Designing a small helical binder for YbjK

The target is YbjK, a DNA-binding transcriptional regulator from Actinomycetes, shown here as a sequence that may be one domain of it: MNIFYTCRGSIEGEQLAERGRGRERIELIARTAVQVTARKGLRGLTHRAVDRAAGLPDGSTSYHARTRARLLEITLEHMAAEEERALAAFFADAPPTRDETARLFARFVHASVHASAERTLARFELALEASRRPELRRIYNRTGARFRETATDTMRGLGSPAPERHARSLIAWCEGMALDSVAGAGAAAPPTLEELHIDAEELLDALLPPDERS

The starting binder has 91 residues: SLEQILANFEYFSEYLEEFGKEEGPDWLVDMREIQIGQLERQIRKLRERLEEGEDPEEVAAAIARLEELLEEAKEELARAKEEAEEEKEAS

This is the structural model for those sequences.
């Protein structure tokens, strides 16, 4: 506890600033932890590795995440929050058309396996770890439920006769393509944007009633 | 809510600025076209709501802000298209 600045107004202002700085520090730590996990794997994700990668003094990450379990949780919470924001933004109150849906999902998968390939690897590593860690599983399941709800609403808006089941198929395609492309047999030649767009169109055509415009 | 609708579209632009650099101009052109289509549909929905007289000052303010985002998105689309043509010529 720092008492060197004990003016009443100063103390209150300084504590508010410290709380704001603390939140910013947790976000930096979480972002850095995602990068460390992507580059070094989950085994390489340690408090010290995060401090060094973030340019923080030794002990900084431990102050905000006392245990390894907590470090994994804040890392996954950060990734989940970013995905939830993206889902809300891209599937806003004016739901996408059928063509827009195919293009959006193709472009999301493309980014996942090209621009964000490291982040995608980190997500899959955390997903597997979540099978053995109840708190991680709860965080992961919450984001998965939001994604499934969004996909269900999209499929319903497009006239699907079975929105929940079709949403599951769409999500399975996204996850399967991502995993195959970053870590599986497809990693040597990740799919192109055009290939993914064709895949998404064919999947939607198979699941949805005929498009009156095509 | 109107506030959430605006925040969602602002995040859309932030996302495209961040990932567009890595994905390249062809990816960005398509995403900007989608963004513009969604903005135009949302503005149309709000204009219908405004004609019905519900919360006219709030709805009008939201429309004005979305129209600013729409103009920005159109400028960014034009820039992305120009970059896409330059990359094809440089092949």

The site spans target helices and loops, mostly from R85 to R119, and mixes alanines and larger nonpolar residues with charged ones. All structures and shifts in binding here come from computation, not measurement.

1. How does S1→G + F12→W affect the binder's affinity? Binder S1 has no steady contact, while F12, on helix 1, rests against target A89 and F90. Predicted affinity increases, and this candidate becomes the running best. W12 hydrogen-bonds to the target's A89 backbone and touches F90 and L104. Its larger ring and NH donor probably help, although neither change is tested alone.

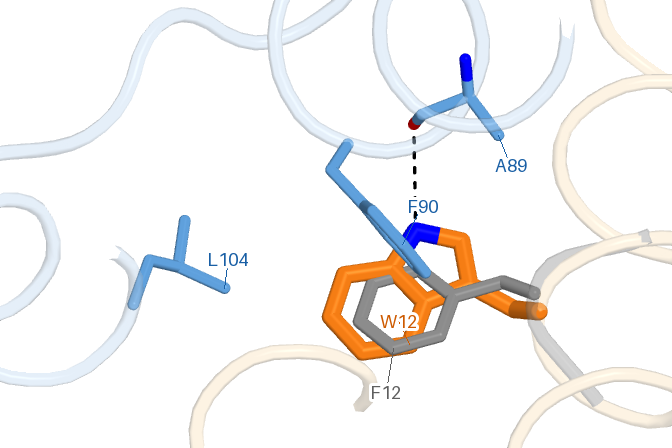
F12→W beside target A89, F90 and L104, with the old side chain gray, the new one orange and target residues blue. Only one of the repeated predictions is pictured each time, with dashes for its possible hydrogen bonds; some don't hold up in repeat predictions, and the text doesn't count them.

2. Should we expect W12→F + F19→R + D30→Y to boost binding? W12 contacts target A89, F90 and L104, F19 touches target A115, and D30, on helix 2, pairs with target R107. No, expect a steep decline. No reliable pose emerges, so the loss of a hydrogen bond and a salt bridge is only a possible cause.

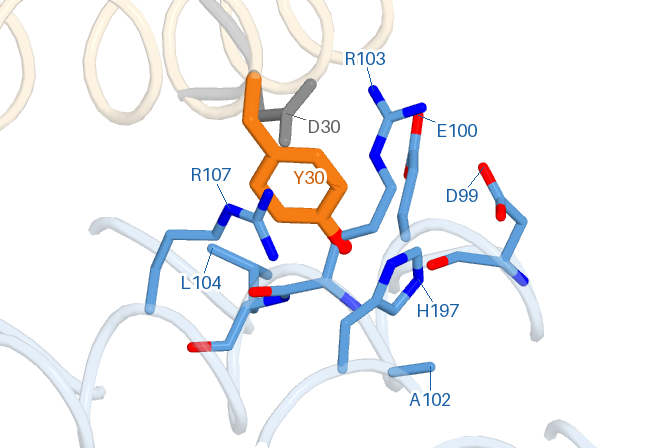
D30→Y, laid onto the earlier pose, near target R103 and R107.

3. Does E22→V + W27→I + D30→Q compromise binding? E22 touches target A115, W27 lies against target R107 and L193, and D30 salt-bridges to that same arginine. Yes, predicted binding suffers badly. The binder cannot be placed with confidence, but disturbing two partners of target R107 may be costly.

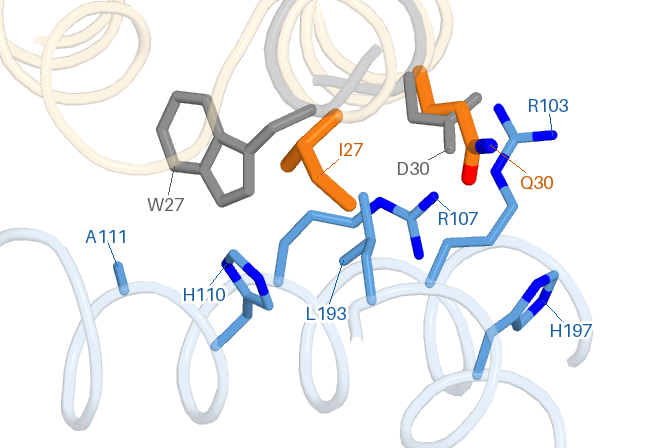
D30→Q and W27→I, laid onto the earlier pose, near target R107 and L193.

4. What does Y11→Q + E23→L + D26→E do to affinity? Y11 covers target R85, A86, A89 and F90, E23 hydrogen-bonds to target H110 and A115, and D26 has no steady partner. Computed affinity rises, and all three changes carry forward. The binder shifts, bringing its N8 and F9 onto target F91. L23 rests on target A111, while Q11 and E26 graze target A88 and R107, respectively. Leucine plausibly suits the nonpolar alanine, but the shift makes credit hard to assign.

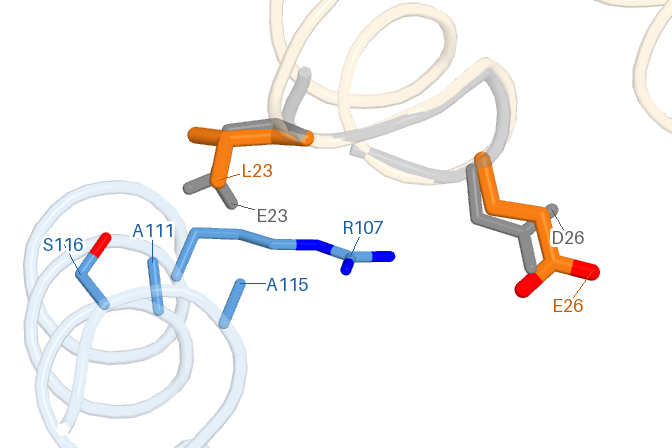
E23→L and D26→E near target R107 and A111, with the old binder laid onto the new pose.

5. Is E17→D + Q38→L likely to strengthen binding? E17 makes no lasting contact, whereas Q38, on helix 2, hydrogen-bonds to the target backbone at A89 and A94. No, a large drop is predicted. L38 sits against target A89 and P96, but its side chain cannot form hydrogen bonds, which probably explains the loss.

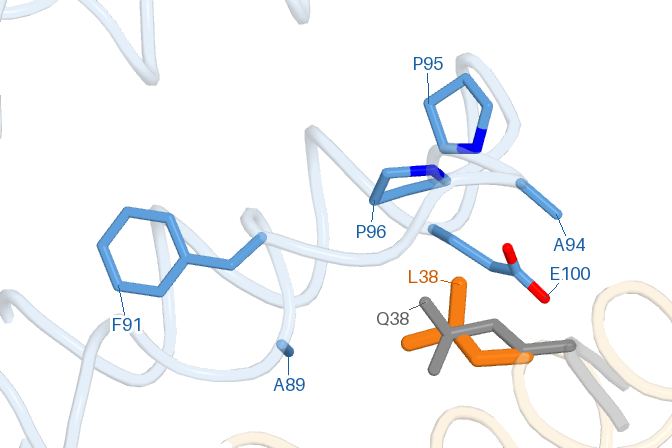
Q38→L among target A89, A94 and P96.

6. Does Q38→L + E76→A + K81→R weaken binding relative to the running best? Q38 bonds to target A89 and A94, while E76 and K81, on helix 3, have no steady contacts. Yes, modelled binding is much weaker. L38 again meets target A89 and P96. The same result with different accompanying changes points to the missing glutamine amide.

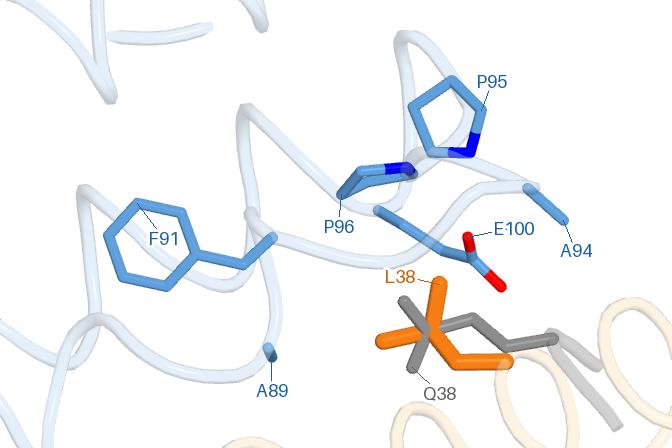
Q38→L with target A89, F91, A94 and P96.

7. How does affinity respond to F9→Y + W12→Y + E51→A? F9 touches target F91 and A94, W12 touches target A88, A89 and L104, and E51 has no regular partner. Predicted affinity improves, making this the running best. Y9 hydrogen-bonds to the target's A94 backbone, both tyrosines reach target A92, and Y12 retains target A88 and A89. Binder N8 and Q42 gain hydrogen bonds to target F91 and D93, respectively. Together, the changes seem to improve the polar fit around the target loop.

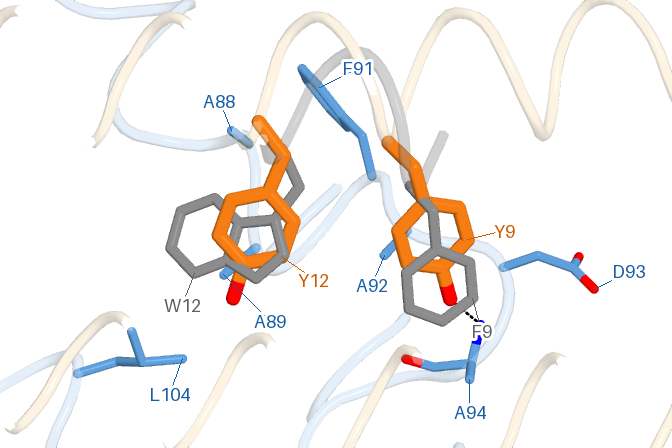
W12→Y and F9→Y beside target A88, A89, A92 and A94.

8. Should Y12→F + F19→M + D30→E improve binding? Y12 lies across target A88, A89 and A92, F19 grazes target R85, and D30 bridges target R103 and R107. No, expect a sharp fall. F12 keeps only target A89, M19 brushes target A111, A115 and S116, and E30 pairs only with target R107. Reduced packing and the lost salt bridge may both contribute, conservative as these changes look.

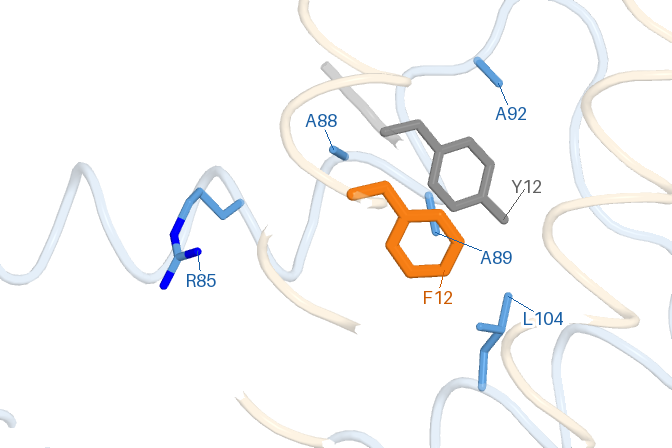
Y12→F near target A88, A89 and A92.

9. Does L23→E + Q38→K impair binding? L23 rests on target A111, and Q38 bonds to the target backbone at A89 and A94. Yes, the predicted loss is large. E23 hydrogen-bonds to target S116 and K38 to the target backbone at F90 and A92, but binder Y9 loses its hold on the loop. The new bonds may not repay the cost of drawing two charges out of water.

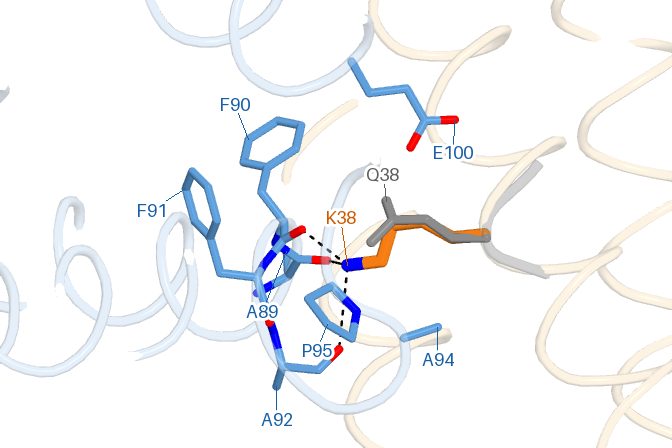
Q38→K among target F90, A92 and A94.

10. What is the effect of K21→E + L23→E on affinity? K21 has no stable contact, and L23 touches target A111. Computed affinity decreases greatly. E23 still meets that alanine, but binder Y9 loses its hydrogen bond and Y12 some of its packing. A carboxylate probably suits this nonpolar spot poorly, though the charge reversal at binder position 21 could also matter.

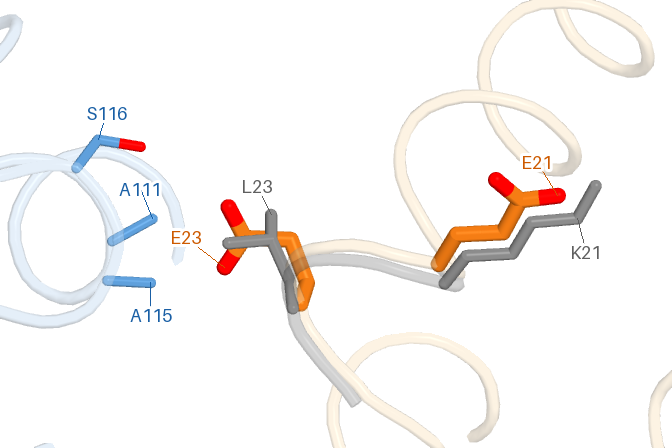
L23→E and K21→E with target A111, A115 and S116.

11. Can we expect a boost from Y15→F + F19→T + D30→K? Y15 lies on target R85 and A86, F19 brushes target R85, and D30 pairs with target R103 and R107. No, a severe decline is predicted, with no dependable pose. Placing lysine beside two arginines suggests charge repulsion, but there are no contacts to confirm it.

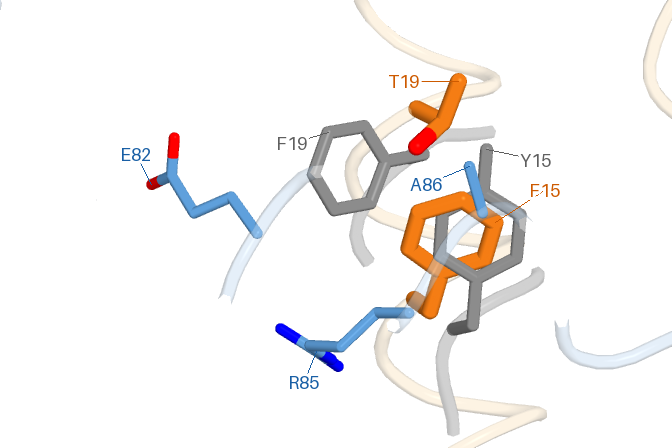
Y15→F and F19→T, laid onto the earlier pose, near target E82, R85 and A86.

12. Does Y9→F + Q38→L + K81→R set binding back? Y9 touches target A92 and bonds to target A94, Q38 bonds to target A89 and A94, and K81 has no steady partner. Yes, modelled binding falls far below the running best. F9 makes no lasting contact, and L38 touches only target P96. Removing both polar groups probably loosens the grip on the loop backbone.

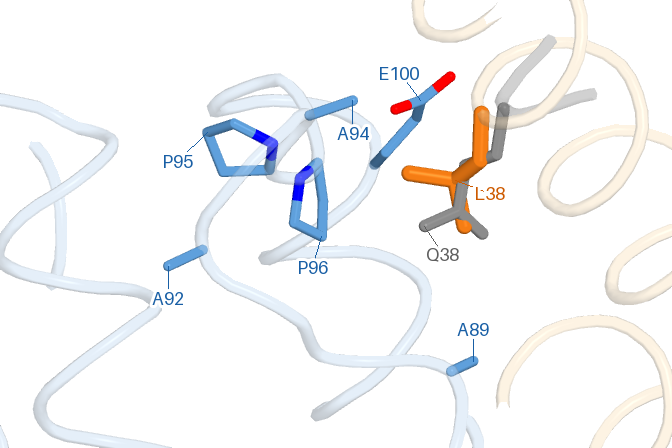
Q38→L near target A89, A92, A94 and P96.

13. How does N8→T + Y9→F + E26→D alter affinity? N8 and Y9 hydrogen-bond to the target backbone at F91 and A94, respectively, while E26 bonds through its own backbone to target R107. Predicted affinity decreases. D26 preserves that bond, but T8 merely rests on target F91 and F9 grazes target A94. The two lost hydrogen bonds are the likeliest cause.

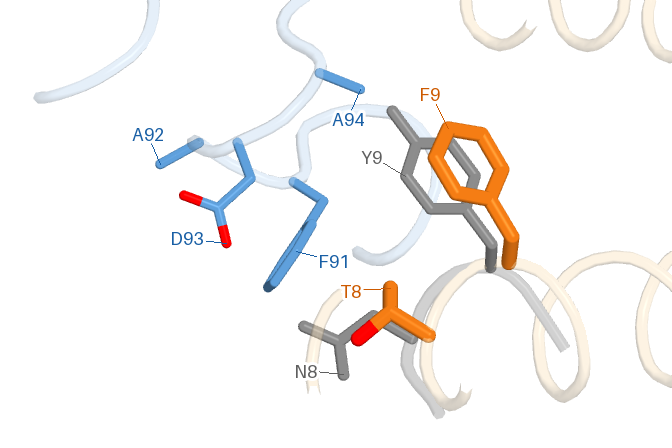
Y9→F and N8→T beside target F91, A92, D93 and A94.

14. Should we expect tighter binding from Y9→M + E18→P + E22→D? Y9 contacts target A92 and A94, while E18 and E22 form salt bridges with target R85 and R119, respectively. No, expect much weaker binding. The pose moves and both salt bridges vanish, leaving M9 on target A92, P18 without a partner and D22 just reaching target A115. Proline may also distort helix 1.

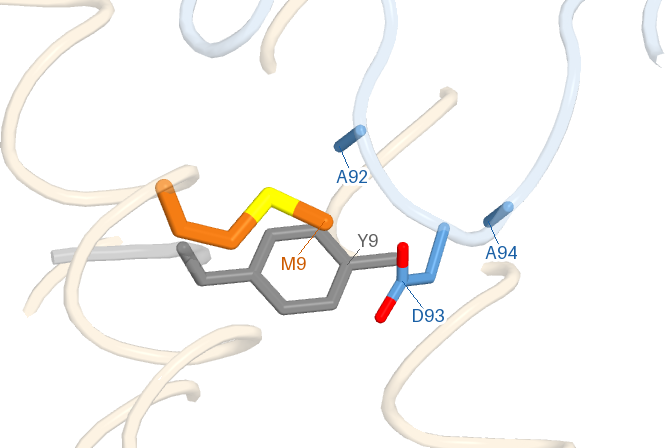
Y9→M near target A92, D93 and A94.

15. Does N8→V + Y15→F compromise binding? N8 bonds to the target's F91 backbone, and Y15 lies against target R85 and A86. No, it is predicted to roughly match the running best, which stays in place. V8 nestles against target F91 and A92, and F15 keeps the tyrosine's contacts, so that hydroxyl appears dispensable. New packing, plus a bond from binder K45 to the target's D93 backbone, may offset the lost asparagine bond.

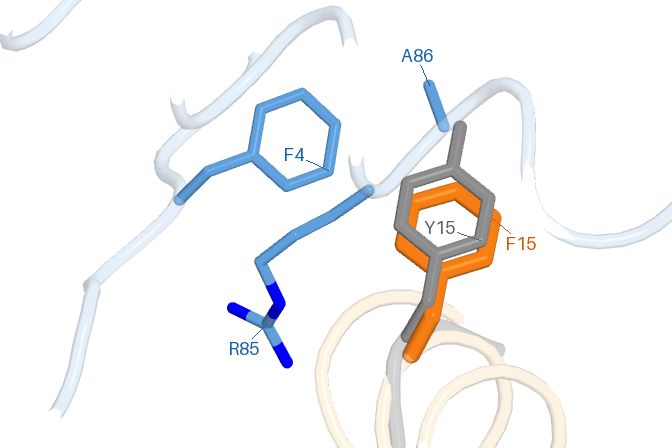
Y15→F beside target R85 and A86.

16. What happens to affinity with N8→S + E14→L? N8 hydrogen-bonds to target F91, and E14 lightly touches target R85. Computed affinity goes down. S8 contacts target F91 without the bond, L14 finds no steady partner, and binder Y9 and Y12 both lose target A92. Serine may be too small to compensate through packing, as valine seems to.

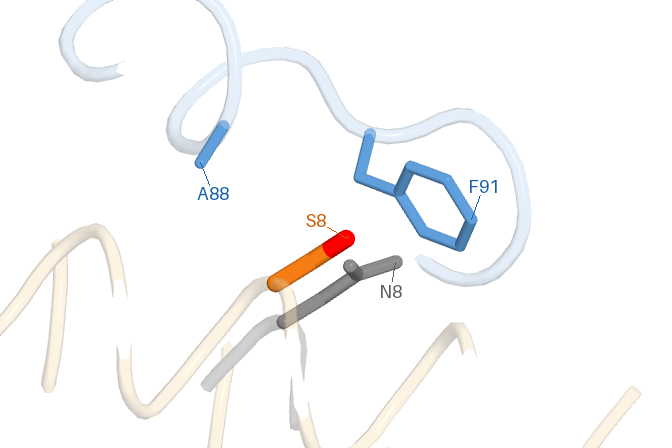
N8→S near target A88 and F91.

17. Is a gain in binding likely from W27→Q + Q42→Y? On helix 2, W27 leans on target R107, while Q42 hydrogen-bonds to target D93 and the A94 backbone. No, a major loss is predicted. Without a trustworthy pose, contacts cannot explain it, though the changes remove both a broad ring beside the arginine and an amide at the loop.

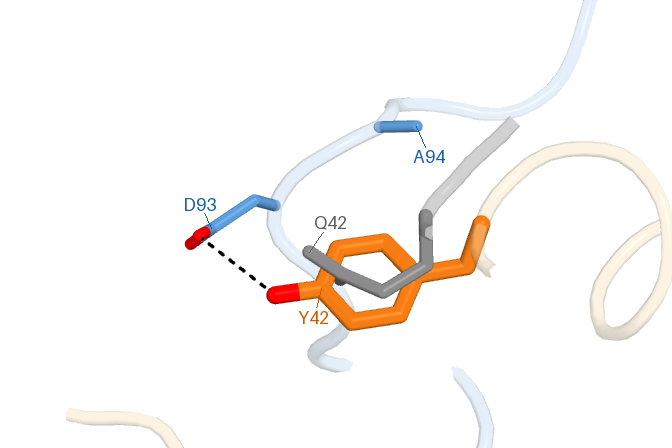
Q42→Y with target D93 and A94.

18. Does Q38→L + R44→E + S91→A hurt binding? Q38 bonds to the target backbone at A89 and A94, while binder R44 and S91 lack steady contacts. Yes, predicted binding is far poorer. L38 only skims target A94, P95, P96 and E100, and binder Y9 and Y12 lose contacts too. The glutamine's hydrogen bonds again look like the missing piece.

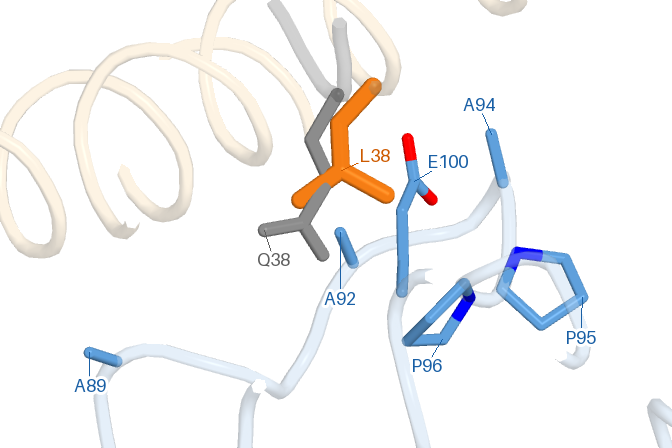
Q38→L among target A94, P95, P96 and E100.

The overall best is candidate 7, predicted to bind far better than the start. It carries S1→G + F9→Y + Y11→Q + F12→Y + E23→L + D26→E + E51→A.

Its sequence is: GLEQILANYEQYSEYLEEFGKELGPEWLVDMREIQIGQLERQIRKLRERLAEGEDPEEVAAAIARLEELLEEAKEELARAKEEAEEEKEAS

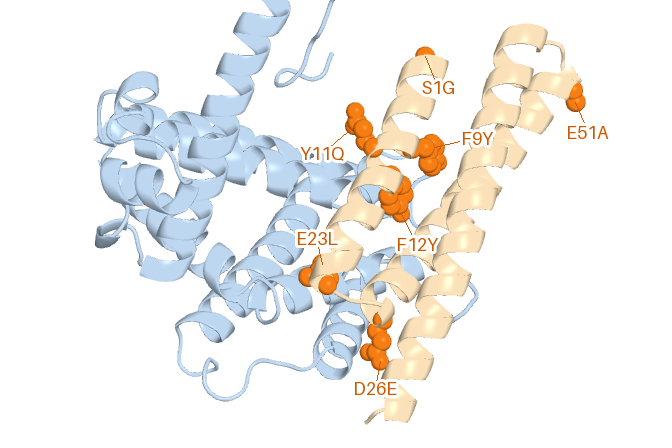
The final complex, with the target pale blue, the binder pale orange and side chains that differ from the start as orange spheres.

The predictions favor a binder that hydrogen-bonds to the target from A89 to A94, largely through the target's backbone. Glutamine at binder position 38 has the strongest support, joined by tyrosine at 9 and, less certainly, glutamine at 42. Binder position 8 suits asparagine and appears to tolerate valine. For packing, the favored binder residues are tyrosine at 12, an aromatic ring at 15, leucine at 23 and tryptophan at 27. Acidic side chains meet the target's arginines: binder D30 pairs with R103 and R107, binder E18 with R85, and binder E22 with R119.

In the binder, the predictions disfavor leucine or lysine at 38, a return to glutamate at 23, loss of the hydroxyl at 9 or 12, proline within helix 1, and replacement of W27 or D30. Every candidate combines changes, so each of these preferences is an inference, firmest where the same result recurs.